# A minibinder for a putative DUF1054-containing protein from Staphylococcus

Target sequence: MLPHFQIGLFRDQLFVMFGIMHEGKNKKEKVKVFDKHFDQLTSLPNDYSVCLDHMKVEKPLIKDFNDEELHEAIDRVKHVKKGEFFISRTLAPSDQRLKSDKVFLQFVEETFDEFLKFYQ

Starting binder sequence: MTIDEVAILIVGRLPELMEEISKLKPGETLEFDFDGFSIEIVKGDDTVIVYISKDDEVRVLEFELSENGQLLNLNR

Predicted complex (target, then binder):
């Protein structure tokens, strides 16, 4: 099973994401990776966030959720047709890391390396 | 660099390029070379389409100019 890593851009937000899109095949089974690796989810660095709707800018920080709220967000994918769940990292368009190709590519690669831990 | 790495870097440069893209009329393009890849940015009415190509490799990225961007799967 190949990871679904994404990089994209809203007007005021560049984002790097990994997760379960509502249109994805076997989403109810695939989202269980976050249950299985829940300790890894709660141990992510403080600048990692959750995205519950890939069409929306809102990406609340994971550190601001309690365990019950995270479990509810994951569970939503299992029971709601349009439910989806991503972990993400964002940069403002003005972020200095975007000024250097080497630095930005390293930022994306480091983020992908964190995401790959969920496939262990 | 691979075409995936080039695509990532072009996305990272889009915030800087948006000023120049905003001056384009629909149908106009920006073209340049990057690490041996040909980059063509095509302005639509409410979209921006980026073509990245080298030899037989082609990648197409599509963005809406609205508040809601288009999500891309760059690693499969």
């Amino acid at each position: 099973m190949l990871p679904h890593f994404q990089i994209g851009l809203f007007r005021d937000q560049l984002f790097v994401m990994f997760g379960i899109m509502h249109e994805g095949k076997n989403k109810k089974e695939k989202v269980k990776v976050f249950d299985k690796h829940f300790d890894q989810l709660t141990s992510l660095p403080n600048d990692y966030s959750v995205c519950l709707d890939h069409m929306k800018v809102e990406k609340p920080l994971i550190k601001d959720f309690n365990d019950e709220e995270l479990h509810e967000a994951i569970d939503r994918v299992k029971h709601v047709k349009k439910g989806e769940f991503f972990i993400s990292r964002t940069l403002a368009p003005s972020d200095q890391r975007l000024k250097s190709d080497k630095v930005f590519l390293q930022f994306v690669e480091e983020t992908f390396d964190e995401f790959l831990k969920f496939y262990q | 660099m691979t075409i995936d790495e080039v695509a990532i870097l072009i996305v990272g440069r889009l915030p800087e390029l948006m000023e120049e893209i905003s001056k384009l009329k629909p149908g106009e393009t920006l073209e340049f070379d990057f690490d041996g890849f040909s980059i063509e940015i095509v302005k639509g009415d409410d979209t921006v389409i980026v073509y990245i190509s080298k030899d037989d490799e082609v990648r197409v990225l599509e963005f809406e100019l609205s508040e809601n961007g288009q999500l891309l799967n760059l690693n499969r």

All structures and binding changes described here came from computational prediction, and none was measured in the lab.

## Helix 1 and the binder's strands

The first step combined Leu14Arg, in the binder's helix 1, with Gly69Ala, in strand 5. Leu14 had grazed target Leu9, while Gly69 had no regular partner. The pair was predicted to bind worse than the starting design, and the model could not place it reliably. A charge beside a target leucine may have been unwelcome, but neither replacement was tested alone.

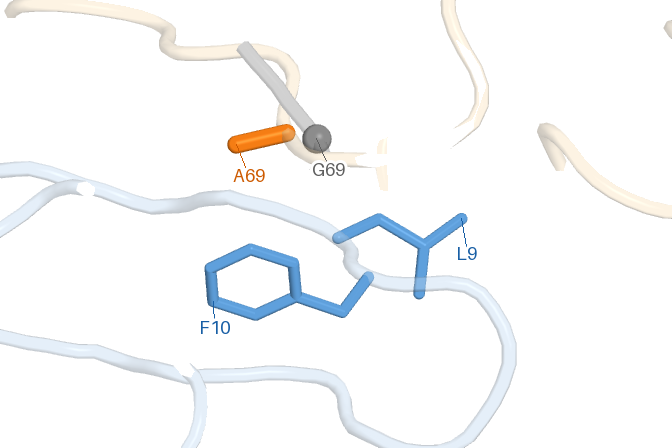
Gly69Ala near target Leu9 and Phe10, with the old side chain gray, the new one orange and target residues blue. Dashes in these pictures mark polar contacts in a single prediction; the description keeps to bonds found in a majority of the models.

Ile8Phe changed a helix 1 residue nestled among target Ile7, Phe104, Leu105 and Val108. Computed binding went down. The ring reached target Phe112 but lost Phe104, and binder Gln70 gained a hydrogen bond to the backbone of target Arg11. This hydrophobic patch probably fitted a compact, branched side chain better than a broad, flat one.

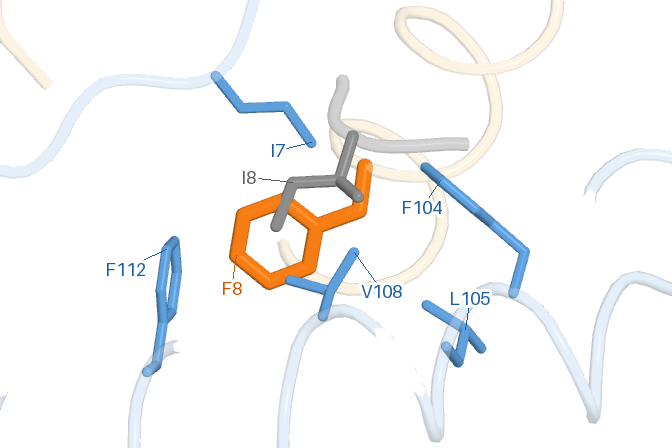
Ile8Phe with target Ile7, Phe104, Leu105, Val108 and Phe112.

Next came Phe34Tyr in strand 1 and Phe63Tyr in strand 4, whose original rings brushed target Asp101 and Leu9, respectively. The variant scored below the starting design. Tyr34 formed a hydrogen bond to Asp101 and Tyr63 skimmed target Ile7, while binder Pro15 lost its contact with target Pro93. The new bond apparently did not offset the other changes.

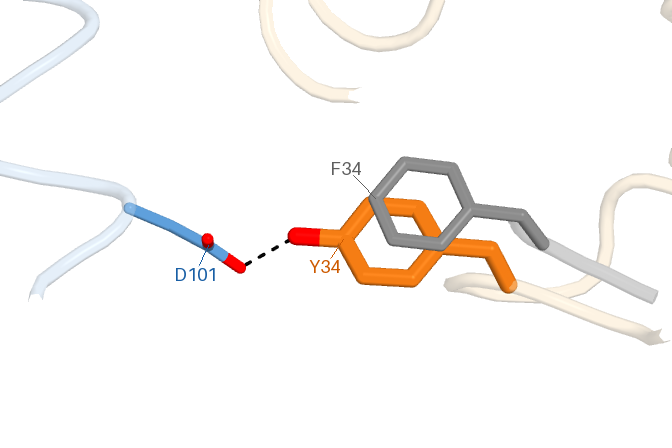
Phe34Tyr with target Asp101.

Leu9Arg and Asn73Arg were then made together. The binder's Leu9, in helix 1, had rested against target Asp101 and Leu105, whereas Asn73, in strand 5, had no consistent contact. This step was predicted to be very damaging, and no trustworthy binding mode emerged. Losing the leucine's nonpolar contact is a plausible cause, although the second arginine may have contributed.

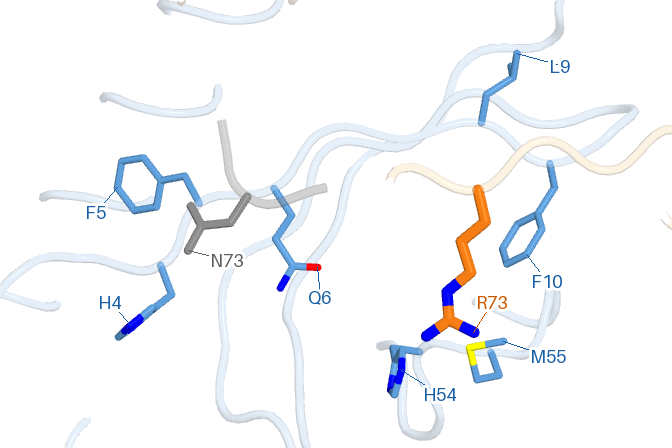
Asn73Arg, laid onto the earlier design's pose, with target His4, Phe5, Gln6, Leu9, Phe10, His54 and Met55.

## Strands 4 and 5

Gly69Ile put a branched side chain where glycine had made no lasting contact. It was predicted to be tolerated, with about the same binding, and was not kept. Ile69 just reached target Leu9 and Phe10, and binder Asn73 gained a hydrogen bond to target Gln6. There seemed to be room here for a larger residue.

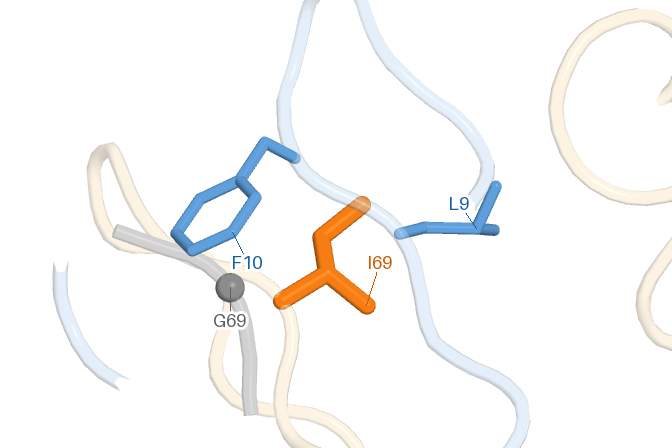
Gly69Ile with target Leu9 and Phe10.

Phe63Val removed the ring that had lightly touched target Leu9, and computed binding fell. Val63 had no stable target contact, though binder Arg76 now lay against target Phe5 and Phe112. With so little direct contact at stake, the phenylalanine may have mattered mainly for supporting the binder's own fold.

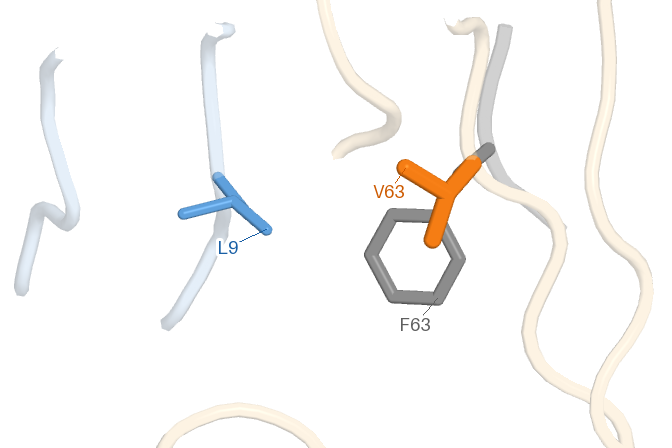
Phe63Val with target Leu9.

## Around the target's Asp101 and Leu105

Ile8Lys introduced a charge at the binder position surrounded by target Ile7, Phe104, Leu105 and Val108. It scored far below the starting design, and its placement was uncertain. Burying an amino group among nonpolar side chains is costly, which probably explains the drop.

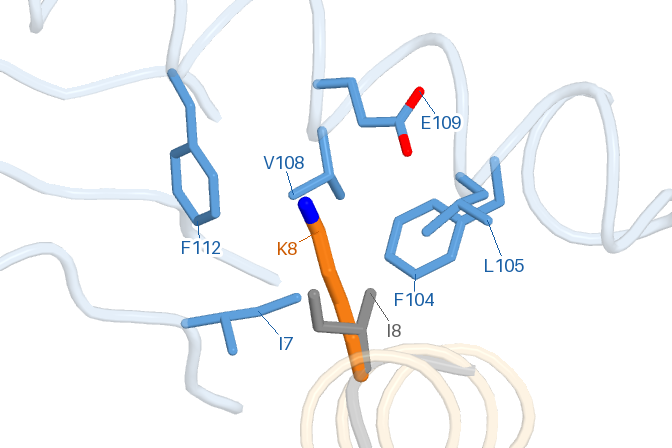
Ile8Lys, laid onto the earlier design's pose, with target Ile7, Phe104, Leu105, Val108, Glu109 and Phe112.

The following step paired Phe34Glu with Glu67Asp. Phe34 had been in marginal contact with target Asp101, and Glu67, in a binder loop, had no settled partner. The combination was predicted to be very harmful and gave no dependable complex. Glu34 might have repelled Asp101 or unsettled the binder's fold, but its effect could not be separated from that of Asp67.

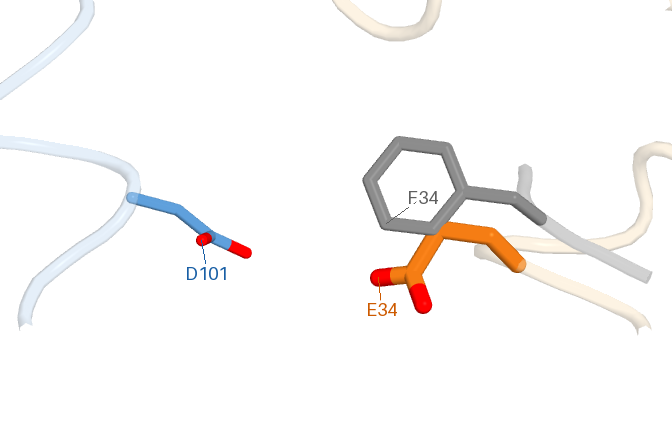
Phe34Glu with target Asp101.

Arg13Ile replaced the helix 1 arginine that formed a salt bridge with target Asp101. Computed binding dropped sharply, and the model found no convincing arrangement. Isoleucine cannot pair with a carboxylate, so the salt bridge was probably an important anchor.

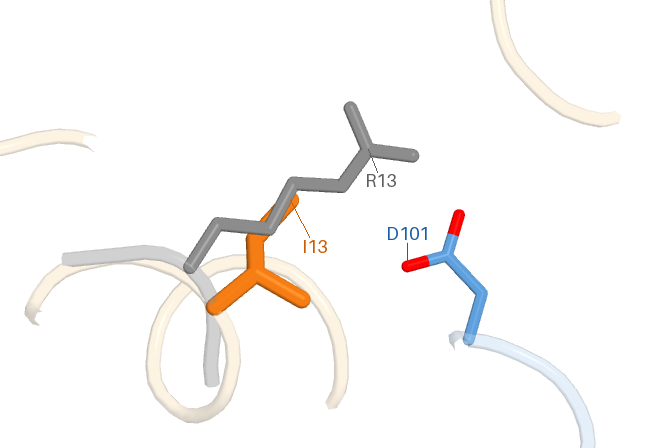
Arg13Ile with target Asp101.

Arg13Lys altered the same partner of Asp101, this time alongside Gly69Leu at the strand 5 position that lacked a regular contact. The variant was predicted to bind better and became the best design so far, with both replacements carried forward. Lys13 preserved the salt bridge, Leu69 settled against target Leu9 and Phe10, and binder Arg76 picked up target Phe112. Leucine may have reached that nonpolar surface more easily than isoleucine had, though the lysine could share the credit.

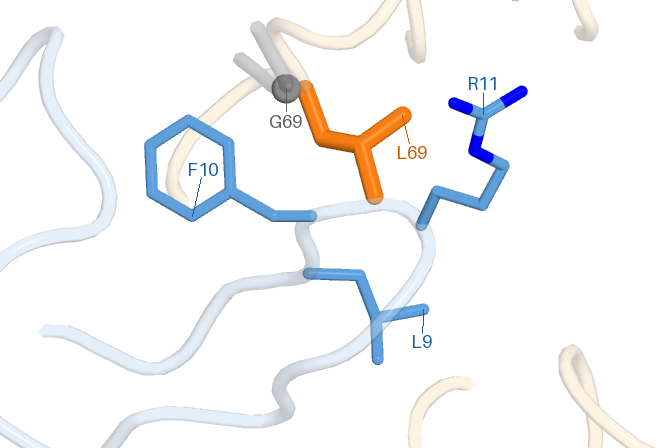
Gly69Leu with target Leu9, Phe10 and Arg11.

## The target's N-terminal strand

Leu72Tyr enlarged a strand 5 residue that had only glancing contact with target Phe5 and Gln6. Computed binding was essentially unchanged, and leucine stayed. Tyr72 leaned on target Ile7 and binder Asn73 met target Gln6, so the ring was accommodated without evident benefit.

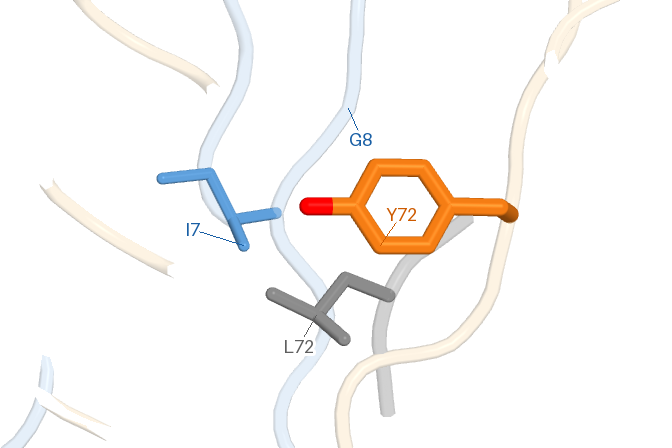
Leu72Tyr with target Ile7 and Gly8, the old binder laid onto the new pose.

Val11Ala and Leu74Arg were tried as a pair. Val11, in helix 1, had sat against target Ile7 and Leu9, and Leu74, in strand 5, against target Phe112. The result scored far below the best design so far. Ala11 scarcely reached the valine's partners, and Arg74 left Phe112 for a faint contact with target His4. Hydrophobic packing was lost at both sites, and either loss could have been responsible.

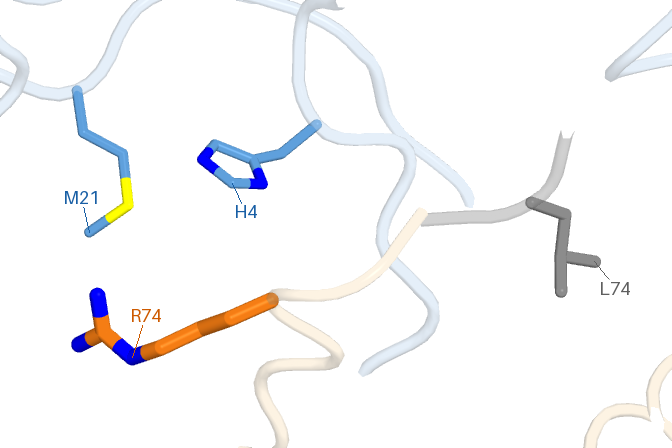
Leu74Arg with target His4 and Met21, the old binder laid onto the new pose.

Gln70Leu changed a strand 5 residue that had skirted target Ile7, Gly8 and Leu9. It was predicted to be advantageous and joined the best design so far. Leu70 made a main-chain hydrogen bond with target Leu9 and binder Leu69 reached target Phe15, while binder Leu9 slipped off target Leu105. Since the new bond involved only backbone atoms, leucine presumably helped indirectly, by seating strand 5 along the target's strand.

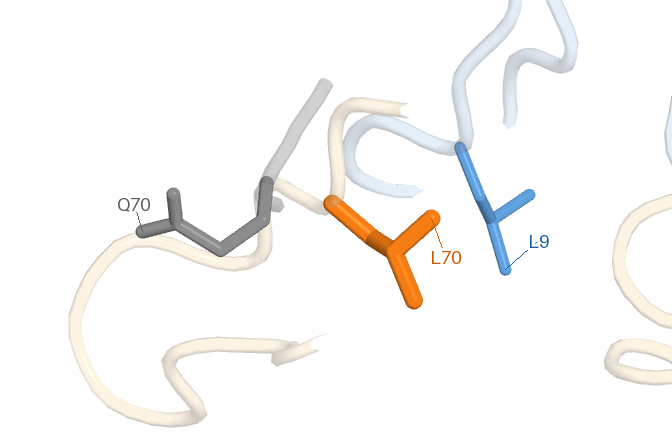
Gln70Leu with target Leu9.

## Around the target's Phe10 and Asp12

Met18Lys, in helix 1, was combined with Glu67His. Met18 had no persistent target contact, and Glu67 by now brushed target Phe10 and Met55. Computed binding went up, and both replacements were carried forward. Lys18 formed a salt bridge with target Asp12, His67 kept the same light contacts, and binder Val11 gained contact with target Leu9. The new charge pair is the most obvious explanation, but removing the glutamate may also have helped.

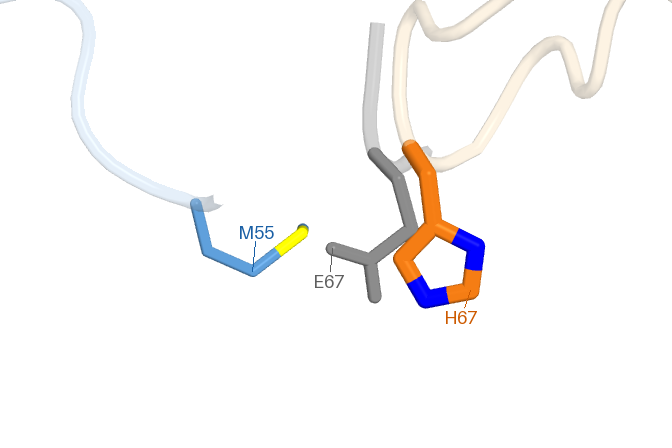
Glu67His with target Met55.

## The binder's C-terminal segment

Leu70Phe and Arg76Gln came next. Leu70 had its backbone bond to target Leu9, while the terminal Arg76 had one to target Pro3 and lay across target Phe5 and Phe112. The pair was predicted to bind worse than the best design so far. Phe70 kept its bond, but Gln76 retained only a trace of contact with Pro3, and binder Val11 shifted from target Leu9 to Ile7. The loosened terminus is the likelier cause, though the phenylalanine was not tested separately.

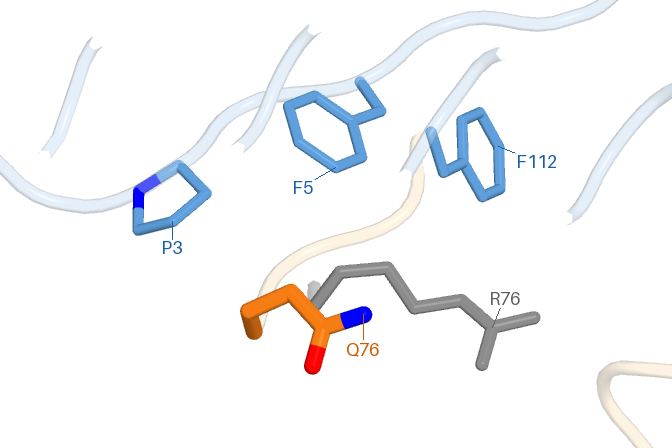
Arg76Gln with target Pro3, Phe5 and Phe112.

Leu72Thr changed a residue that now met target Ile7 through both packing and a backbone hydrogen bond. It was predicted to be severely damaging. Thr72 kept both interactions, so the local contacts did not explain the result. Elsewhere, binder Arg76 lost its bond to target Pro3, Phe34 left target Asp101, Val11 moved from target Leu9 to Ile7, and Leu74 also met Ile7. As tyrosine had been tolerated earlier, this position may need bulk to hold the interface in place.

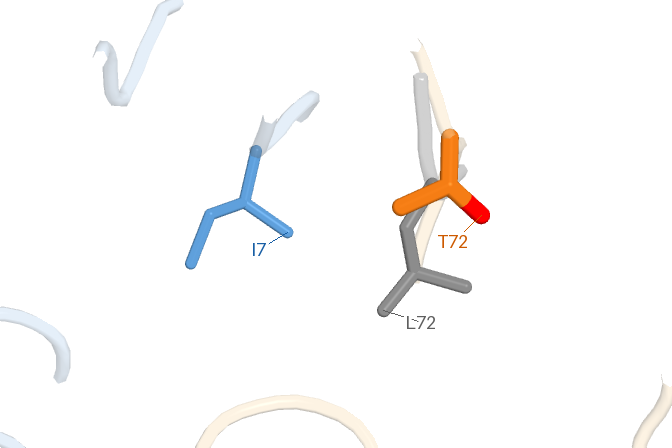
Leu72Thr with target Ile7.

Asn75Leu and Arg76Leu made the binder's tail nonpolar. Asn75 had touched target Leu2 and hydrogen-bonded to target His4, and Arg76 had engaged target Pro3, Phe5 and Phe112. This variant scored below the best design so far. Leu75 rested on His4 and Leu76 still covered both phenylalanines, but the hydrogen bonds to His4 and Pro3 were gone. Nonpolar contact alone seemed a poor substitute.

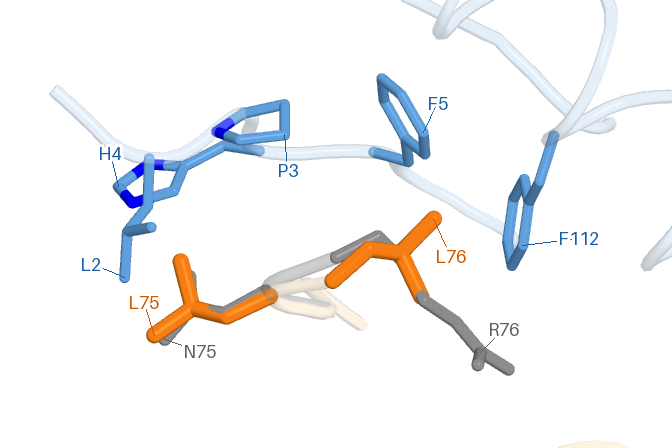
Arg76Leu and Asn75Leu with target Leu2, Pro3, His4, Phe5 and Phe112.

Asn68Arg and Leu70Ile both fell in strand 5. Asn68 had lain against target Arg11 and bonded to its backbone, and Leu70 had been bonded to the backbone of target Leu9. The step was predicted to be harmful. Both bonds disappeared, leaving Arg68 loosely near target Leu9, Phe10, Met21 and His54, and Ile70 near Gln6 and Ile7. Binder Leu69 also lost target Phe10, and Phe34 lost target Asp101. The strand appeared to have slipped, perhaps through repulsion between Arg68 and Arg11 or through isoleucine's different branching.

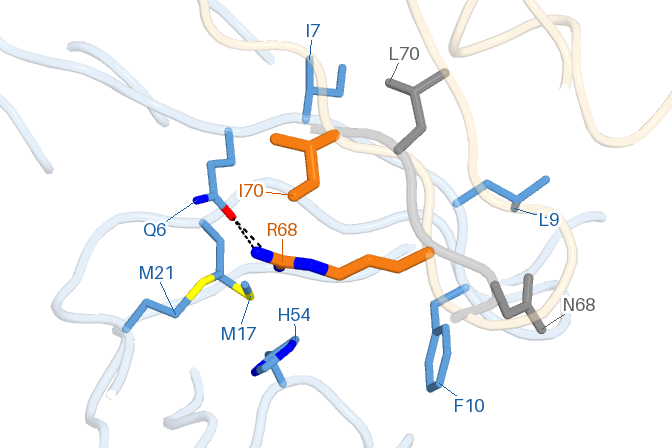
Asn68Arg and Leu70Ile with target Gln6, Ile7, Leu9, Phe10, Met17, Met21 and His54, the old binder laid onto the new pose.

## Helix 1 beside the target's Pro93

Pro15Phe replaced the binder proline that fitted against target Leu9 and Pro93. Computed binding fell steeply. Phe15 kept those neighbors and added target Asp12, Gln13, Leu14 and Leu98, while binder Lys18 bonded to the backbone of target Arg11. However, binder Asn68 lost its bond to Arg11, Val11 lost target Gly8, and Leu71 lost target Gln6. The ring probably acted as a wedge, gaining contacts locally while displacing the rest of the binder.

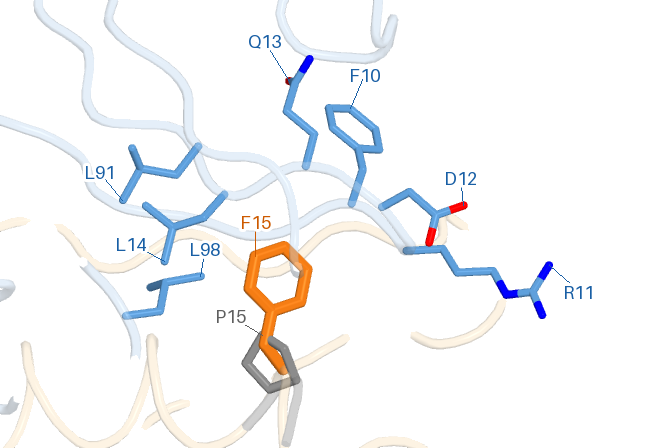
Pro15Phe with target Phe10, Arg11, Asp12, Gln13, Leu14, Leu91 and Leu98.

## What the target wants

The best design overall carried Arg13Lys, Met18Lys, Glu67His, Gly69Leu and Gln70Leu. It was predicted to bind far better than the starting design, with a confidently modelled interface.

Final binder sequence: MTIDEVAILIVGKLPELKEEISKLKPGETLEFDFDGFSIEIVKGDDTVIVYISKDDEVRVLEFELSHNLLLLNLNR

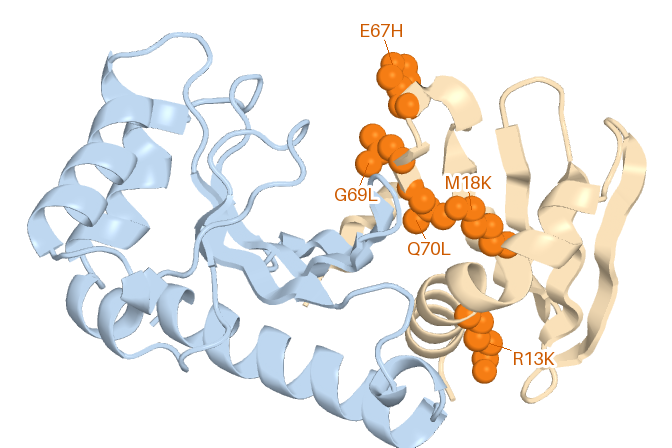
The final complex, with the target pale blue, the binder pale orange and the side chains that differ from the start as orange spheres.

The predictions favored a binder that pairs a strand with the target's N-terminal segment. Binder residues 68, 70, 72, 74 and 76 made backbone hydrogen bonds to target Arg11, Leu9, Ile7, Phe5 and Pro3, respectively. Single replacements supported leucine at 70 and a large side chain at 72. Paired replacements pointed, less firmly, to leucines at 69 and 74, facing target Phe10 and Phe112, and to keeping Asn68, Asn75 and Arg76.

On the binder's helix 1, the predictions favored compact nonpolar residues: Ile8 against target Ile7, Phe104 and Val108, Pro15 against target Leu9 and Pro93, and probably Leu9, Val11 and Leu14 alongside them. They also favored a positive charge at 13 for target Asp101, and probably another at 18 for target Asp12. Phe63, and perhaps Phe34, were best left in place.

The changes to avoid, according to the predictions, were charges at the hydrophobic contacts, aromatic rings at binder positions 8 and 15, a small polar residue at 72, and removing the charge at 13. Extra contacts did not pay when they came at the expense of the strand pairing.